The target is a DUF2551 domain-containing protein from Euryarchaeota.

Target sequence: MRSPHEIKAVIEGRLRMYLSRDQTGVRHAMLKLFLKIKTLTIAKICELLNRRFKISYHSVAAMVGIIASRIGILHVMKNKEGTHSVYQIKEQYADLVAGIVGAV

Starting nanobody (VHH), numbered sequentially along the chain: EVQLVESGGGLVQAGGSLRLSCAASGFTVSDYTMYWYRQAPGKQRVVVASISISGTTTYSNSVKGRFTISRDNAKNTVYLQMNSLKPEDTAVYYCARLQHSSGTFRWHWGQGTQVTVSS

Computed backbone of the complex, before any changes:
């Protein structure tokens, strides 16, 4: 069983790999949204990112899926009525993400 | 309660060396990215160095090759080895850790330690 420290170190590696291929800056921008906004839907992320980028809803959903499951830094919840997924950064990893994306 | 206590500052001649220490309590330093910041008179506090959970270090361009951040997990302490000091390095140096809570960020700072580099 991995300790909390070992899990965080694995997540650090996943984040660095994910961002190493961020040629447009959209991956950095998405992670910064999760640091600034407590809860987000795919629709809201798409709206905010399209102020700077041209990115489809489907691409945003795919990126959020990678961040939630493969990197493992998001809680996935349902809205009050259970109709849409809502995403929130896991509190224990927020400081790690902030350091890596340069939001400090 | 999170506390950070810096020590090791002082007056040193240009070209000299100092080693700063940051003794931490209330958390384990290896579980967080740890930072050194500095604040020169009349200027904003700026990052100097960081050490990540995995041990990956970063440095500002102004200190690369001269400063080394490290940690001793057994002592729960972070260090900044400062070599080839210049008058431009004169500042109050702060150890720092970022905390996120409910969508907001809060910095934990120590009291700072003064470093003065004379020509």
């Amino acid at each position: 069983m991995r300790s909390p420290h070992e899990i965080k170190a694995v997540i650090e590696g996943r984040l660095r790999m994910y961002l190493s291929r961020d040629q447009t800056g959209v991956r950095h921008a998405m992670l910064k949204l999760f640091l600034k906004i407590k809860t987000l839907t795919i629709a809201k992320i798409c709206e905010l990112l399209n102020r700077r980028f041209k990115i489809s809803y489907h691409s945003v959903a795919a990126m959020v899926g990678i961040i939630a499951s493969r990197i493992g830094i998001l809680h996935v919840m349902k809205n009050k009525e259970g109709t849409h997924s809502v995403y929130q950064i896991k509190e224990q990893y927020a400081d790690l993400v902030a350091g890596i994306v340069g939001a400090v | 309660e999170v506390q950070l206590v810096e020590s090791g500052g002082g007056l040193v001649q240009a070209g000299g060396s100092l080693r700063l220490s940051c003794a931490a309590s209330g958390f384990t330093v290896s579980d967080y990215t740890m930072y050194w910041y500095r604040q020169a008179p009349g200027k904003q506090r700026v990052v100097v160095a960081s050490i990540s959970i995995s041990g990956t270090t970063t440095y500002s361009n102004s200190v690369k090759g001269r400063f080394t951040i490290s940690r001793d997990n057994a002592k729960n302490t972070v260090y900044l080895q400062m070599n080839s000091l210049k008058p431009e390095d004169t500042a109050v140096y702060y150890c720092a850790r970022l905390q996120h809570s409910s969508g907001t960020f809060r910095w934990h700072w120590g009291q700072g330690t003064q470093v003065t580099v004379s020509s």

All structures and binding outcomes described here are computational predictions, and none has been measured.

The first variant carries W107S in CDR3 of the binder and comes out behind the starting design in the prediction. W107 rests its indole ring against V104, a loop residue of the target. Serine is small and polar and offers little surface to a valine, so loss of this hydrophobic contact is a plausible cause. The variant cannot be placed reliably on the target, however, and the contacts of S107 are unknown. The starting design remains the current lead.

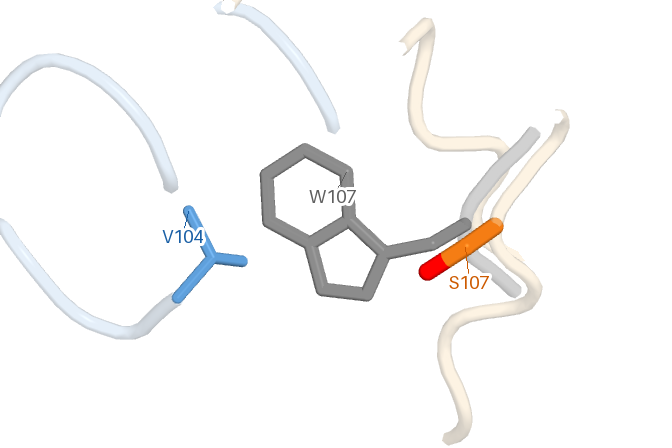
Binder substitution W107S is shown beside target V104, with the old side chain in gray, the new one in orange and the target residue in blue. These views use one predicted model apiece and draw its polar contacts as dashes; some don't hold up in repeat predictions, and the text doesn't count them.

With H100S, also in CDR3, the nanobody is expected to be a much weaker binder than the current lead. Binder H100 hydrogen-bonds to target E91 and lies against both E91 and A94 on a helical part of the target. Serine can also form hydrogen bonds, but it has neither the reach nor the flat surface of the imidazole ring. No dependable binding mode emerges for the variant, so the need for a larger side chain here is an inference. H100 is retained.

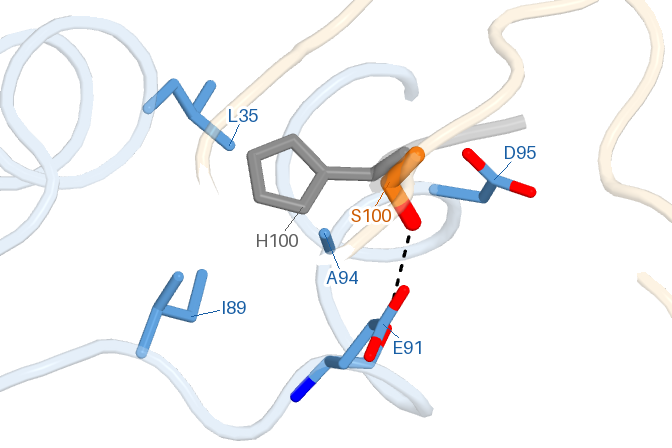
The binder's H100S site is shown with target residues L35, I89, E91, A94 and D95.

The CDR3 substitution L98F comes out far behind in the prediction. In the current lead, binder L98 touches target V104, the same residue that binder W107 meets. Phenylalanine preserves the hydrophobic character but replaces a branched aliphatic group with a larger, rigid ring. The space may be too confined for that ring, although the modelled complex is too uncertain to show a clash. The substitution is not kept.

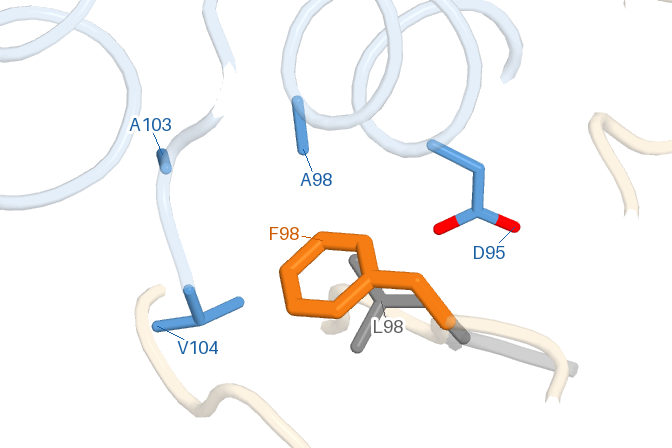
A close-up of binder L98F includes target D95, A98, A103 and V104.

L98Y, at the same position, is expected to give a much weaker binder than the current lead. Tyrosine puts an aromatic ring and a hydroxyl where leucine meets target V104, and the variant has no well-defined position on the target. Since phenylalanine fares similarly without a hydroxyl, ring size or shape is a more likely explanation than added polarity. Leucine stays.

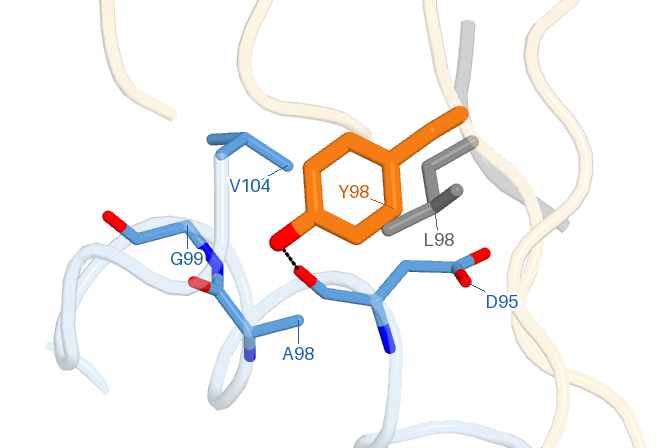
Binder L98Y is drawn alongside target D95, A98, G99 and V104.

A variant with F105L in CDR3 falls far behind the current lead in the prediction. Binder F105 covers a nonpolar patch formed by the helical target residues L35, A94 and A98. The short side chains of alanine typically leave a shallow surface on which a phenyl ring can lie. Leucine is hydrophobic too, but it is smaller and not planar, and it may fail to span this patch. Its own contacts cannot be assigned with confidence, and F105 is kept.

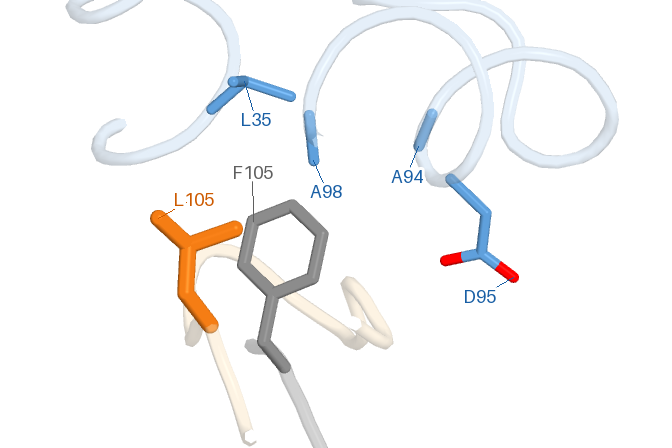
The view of binder F105L includes target L35, A94, D95 and A98.

The next variant combines H100Y and F105G in CDR3 and is expected to be a weaker binder than the current lead. Tyrosine replaces the histidine that engages target E91 and A94, while glycine removes the side chain that covers target L35, A94 and A98 and makes the loop more flexible. The resulting arrangement is uncertain, and this comparison cannot divide the effect between the substitutions. The contacts also do not explain why the setback is smaller than for F105L alone. The pair is not carried forward.

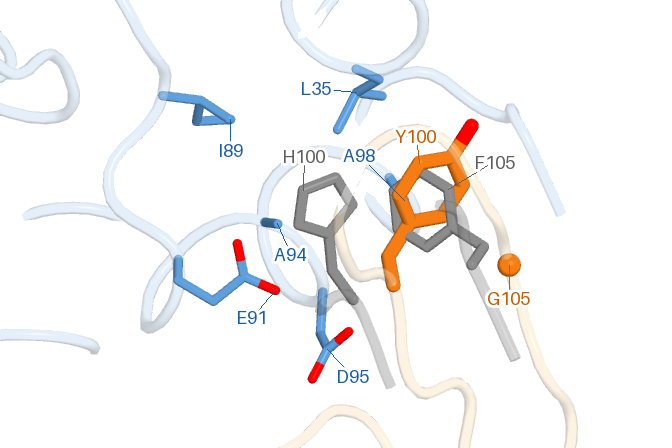
Binder substitutions H100Y and F105G appear with target L35, I89, E91, A94, D95 and A98.

F105W comes out far behind the current lead in the prediction. Tryptophan keeps an aromatic face at the binder position that meets target L35, A94 and A98, yet no trustworthy complex is obtained. With both the smaller leucine and the larger tryptophan disfavored, the patch appears to select for the dimensions of a phenyl ring as well as for hydrophobicity. The current lead is unchanged.

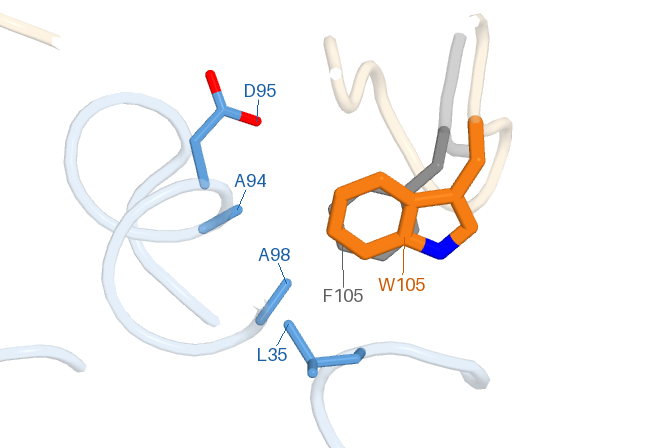
Target L35, A94, D95 and A98 are shown around binder substitution F105W.

In CDR2, S54I comes out ahead in the prediction. Binder S54 hydrogen-bonds to the helical target residue E12 through both its side chain and its backbone. Isoleucine gives up the side-chain bond, keeps the backbone bond and adds packing against target A9 and E12. These residues lie about one helical turn apart, and the alanine methyl group and glutamate methylenes offer a nonpolar surface. Covering it is probably worth more than a hydroxyl interaction for which water competes. The S54I variant becomes the current lead.

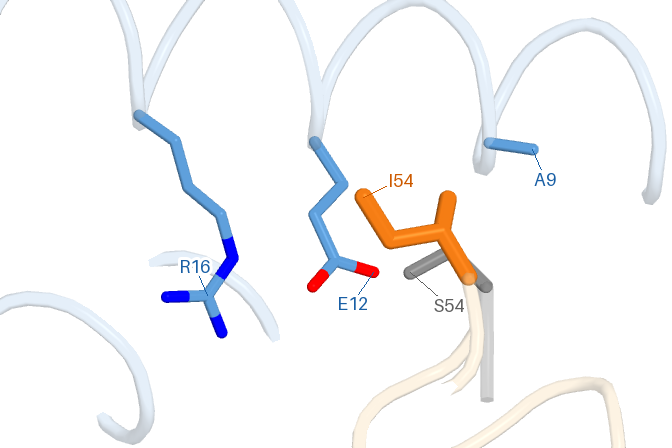
Binder S54I is shown with target A9, E12 and R16.

Adding Y35F in CDR1 together with S52N in CDR2 is expected to make a much weaker binder. In the current lead, binder Y35 only grazes target G99, while binder S52 hydrogen-bonds to target E12. Phenylalanine removes the tyrosine hydroxyl, and asparagine replaces a short hydrogen-bond donor with a longer amide that may not align with the glutamate. Either change could be responsible, and the variant settles into no clear orientation that would distinguish them. Neither is kept.

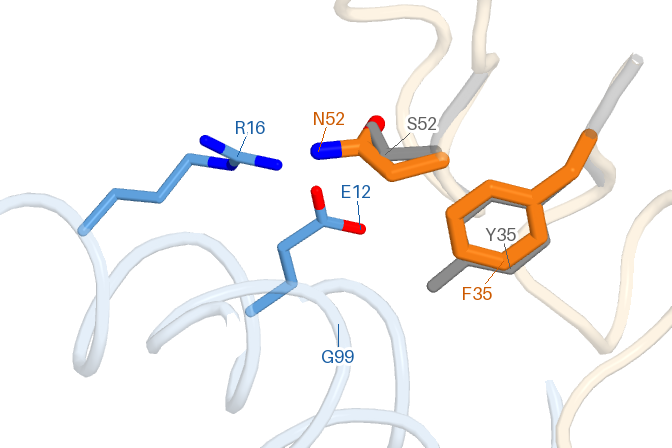
The binder variant with Y35F and S52N is laid onto the earlier design's pose, with target E12, R16 and G99 drawn.

The combination of V29F in CDR1 and S102R in CDR3 is expected to be a stronger binder than the current lead. Binder position 29 makes no persistent contact with the target as either valine or phenylalanine. Binder position 102 forms a backbone hydrogen bond to target E91 as both serine and arginine. Elsewhere, binder D31 gains packing against target H5, and binder H100 loses its packing against target E91 while keeping the hydrogen bond.

These small shifts do not clearly explain the gain. Arginine might complement the negative charge around target E91, and phenylalanine might help shape CDR1, but neither substitution is tested alone. Both are carried forward in the new current lead.

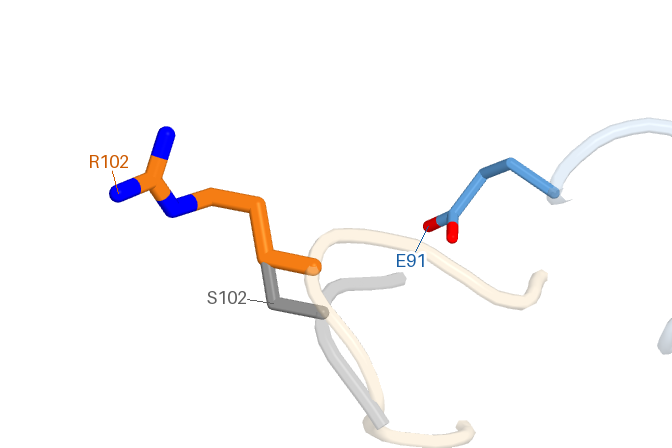
Binder substitution S102R is shown next to target E91.

Y35H in CDR1 puts the design far behind in the prediction. In the current lead, binder Y35 sits against target V104. Histidine is smaller and more polar than tyrosine and is presumably a poorer partner for valine, although the variant's placement is too doubtful to confirm this. This single substitution shows that the predicted outcome is sensitive to binder position 35, but it does not establish whether Y35F contributes to the result for the earlier pair. Y35 is retained.

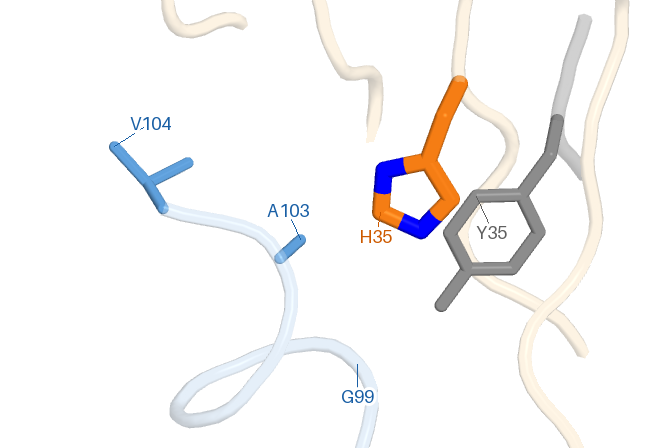
The close-up of binder Y35H includes target G99, A103 and V104.

A variant bearing T56L in CDR2 and L98W in CDR3 is expected to bind much more weakly than the current lead. Binder T56 lies against the helical target residue R16, and binder L98 against target V104. No reliable contacts can be read for either replacement. Tryptophan continues the pattern of poor outcomes with aromatic residues at binder position 98, which suggests crowding, but a cost from T56L cannot be excluded. Both substitutions are set aside.

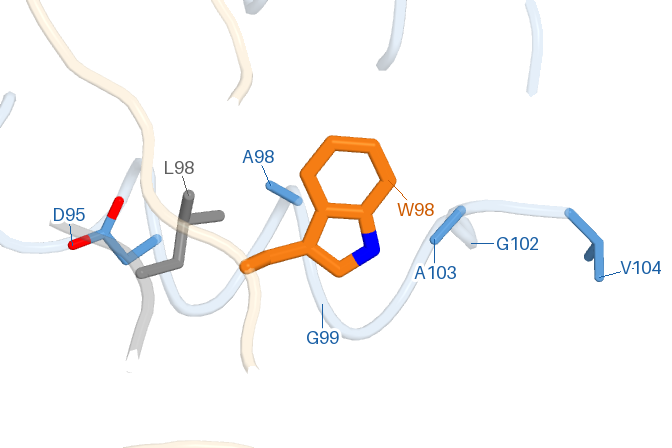
Binder L98W is drawn with target D95, A98, G99, G102, A103 and V104.

H100Y, now made as a single substitution in the current lead, comes out ahead in the prediction. The binder's histidine hydrogen-bonds to target E91 and touches target A94. Tyrosine loses that hydrogen bond but lies against both residues and extends to I89 on a target strand. Broader packing by a ring thus seems more valuable here than the polar bond, a reading that also fits the poor result with serine. The earlier setback for H100Y with F105G now points toward the glycine, although the backgrounds differ. Y100 becomes part of the current lead.

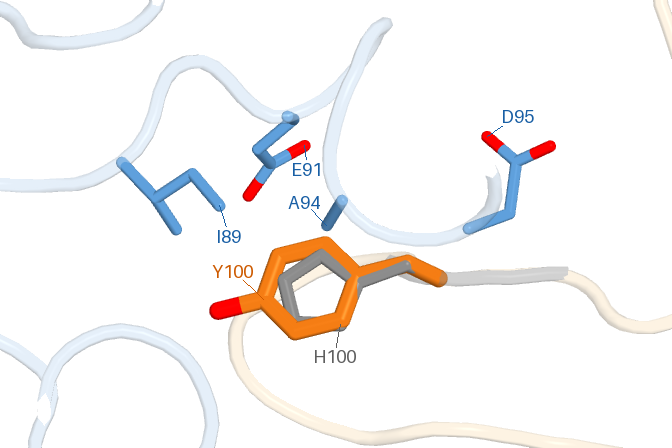
Binder H100Y appears with target I89, E91, A94 and D95.

Together, D31M in CDR1 and F105Y in CDR3 come out far behind in the prediction. Binder M31 keeps the backbone hydrogen bond to target K8 but exchanges the aspartate's hydrogen bond to target H5 for packing against target P4 and H5. Binder Y105 still meets target A98 but no longer contacts L35 or A94, perhaps because its hydroxyl is poorly accommodated on that nonpolar patch.

The effects extend along CDR3, where Y100 loses its contact with target I89 and L98 gains one with target V104. A displaced ring would agree with the sensitivity of binder position 105 in other variants, but the lost bond to target H5 may also matter. The current lead keeps D31 and F105.

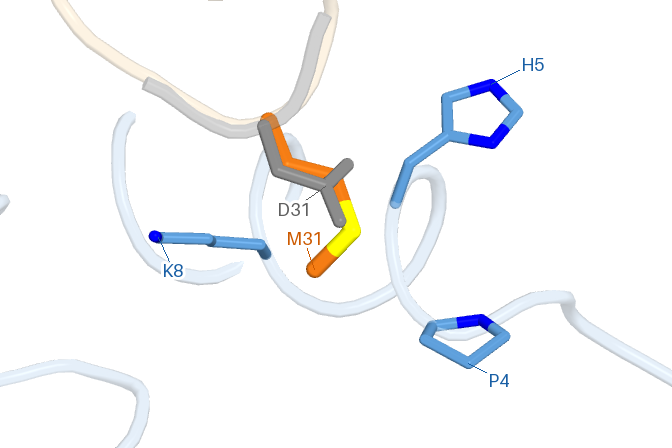
Binder substitution D31M is shown with target P4, H5 and K8.

With Y32H in CDR1 and Y100D in CDR3, the design is expected to be a much weaker binder. In the current lead, binder Y32 rests on the helical target residue D95, and binder Y100 spans target I89, E91 and A94. Histidine offers a smaller ring at position 32, while aspartate removes the ring at position 100 and would bring negative charge near target E91 and D95. Lost packing and repulsion are both plausible, but the binding geometry is unresolved and the substitutions are not separated. Neither is adopted.

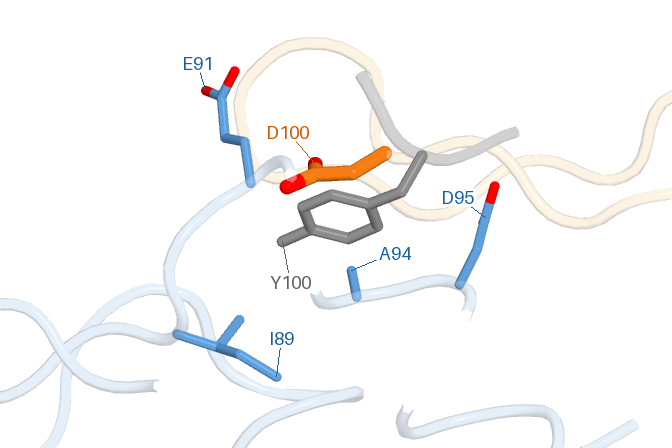
The view of binder Y100D includes target I89, E91, A94 and D95.

The adjacent CDR2 substitutions I53V and I54V leave the variant far behind the current lead in the prediction. Binder I53 contacts target K8 and A9, whereas V53 contacts target H5 and K8. Binder V54 keeps the packing of I54 against target A9 and E12. Both positions lose their backbone hydrogen bonds to target E12, and binder D31 loses its hydrogen bond to target H5. Shortening each side chain by one carbon may reseat the loop on the helix and disturb the polar contacts around it, though the share of each substitution is unknown. Both isoleucines stay.

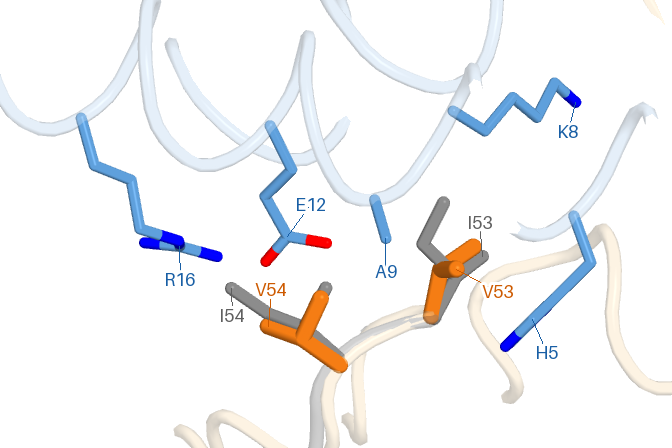
Binder substitutions I53V and I54V are shown with target H5, K8, A9, E12 and R16.

The best design overall carries V29F, S54I, H100Y and S102R. It comes out far ahead of the starting nanobody in the prediction, and its interface is modelled with confidence.

Final sequence: EVQLVESGGGLVQAGGSLRLSCAASGFTFSDYTMYWYRQAPGKQRVVVASISIIGTTTYSNSVKGRFTISRDNAKNTVYLQMNSLKPEDTAVYYCARLQYSRGTFRWHWGQGTQVTVSS

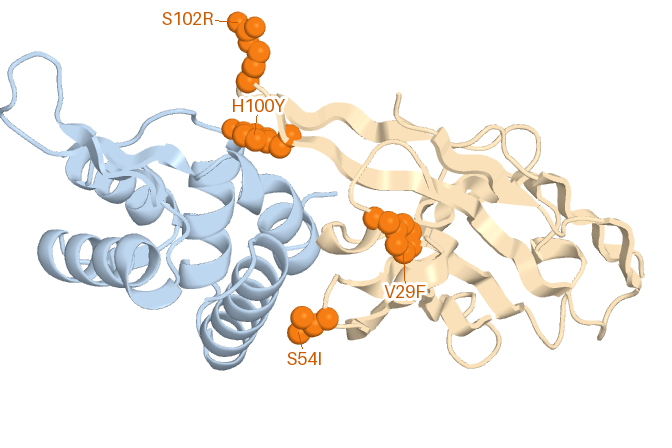
The whole final complex is shown with the target in pale blue, the binder in pale orange and the side chains that differ from the start as orange spheres.

Against this target, the predictions favor closely fitted nonpolar side chains supported by hydrogen bonds, many of them from the binder's backbone. Along the target's helical stretch from H5 to R16, they favor isoleucines at binder positions 53 and 54, which together cover target K8, A9 and E12 while their backbone bonds to E12. Around them, binder S52 bonds to target E12, binder S30 and D31 engage target H5, D31 also bonds to target K8, and binder T56 meets target R16. On the surface formed by target L35, I89, E91, A94 and A98, the preferred binder residues are tyrosine at position 100 and phenylalanine at 105, with a backbone bond from position 102 to target E91. Binder Y32 covers target D95, and the large aromatic side chains of binder Y35 and W107 meet target V104. Binder F29 and R102 are supported only as a pair.

In the binder, the predictions disfavor aromatic rings in place of L98, serine at 100 or 107, histidine at 35, and either leucine or tryptophan at 105. Valines at 53 and 54, aspartate at 100, and glycine or tyrosine at 105 also look unfavorable, although that evidence comes only from paired substitutions.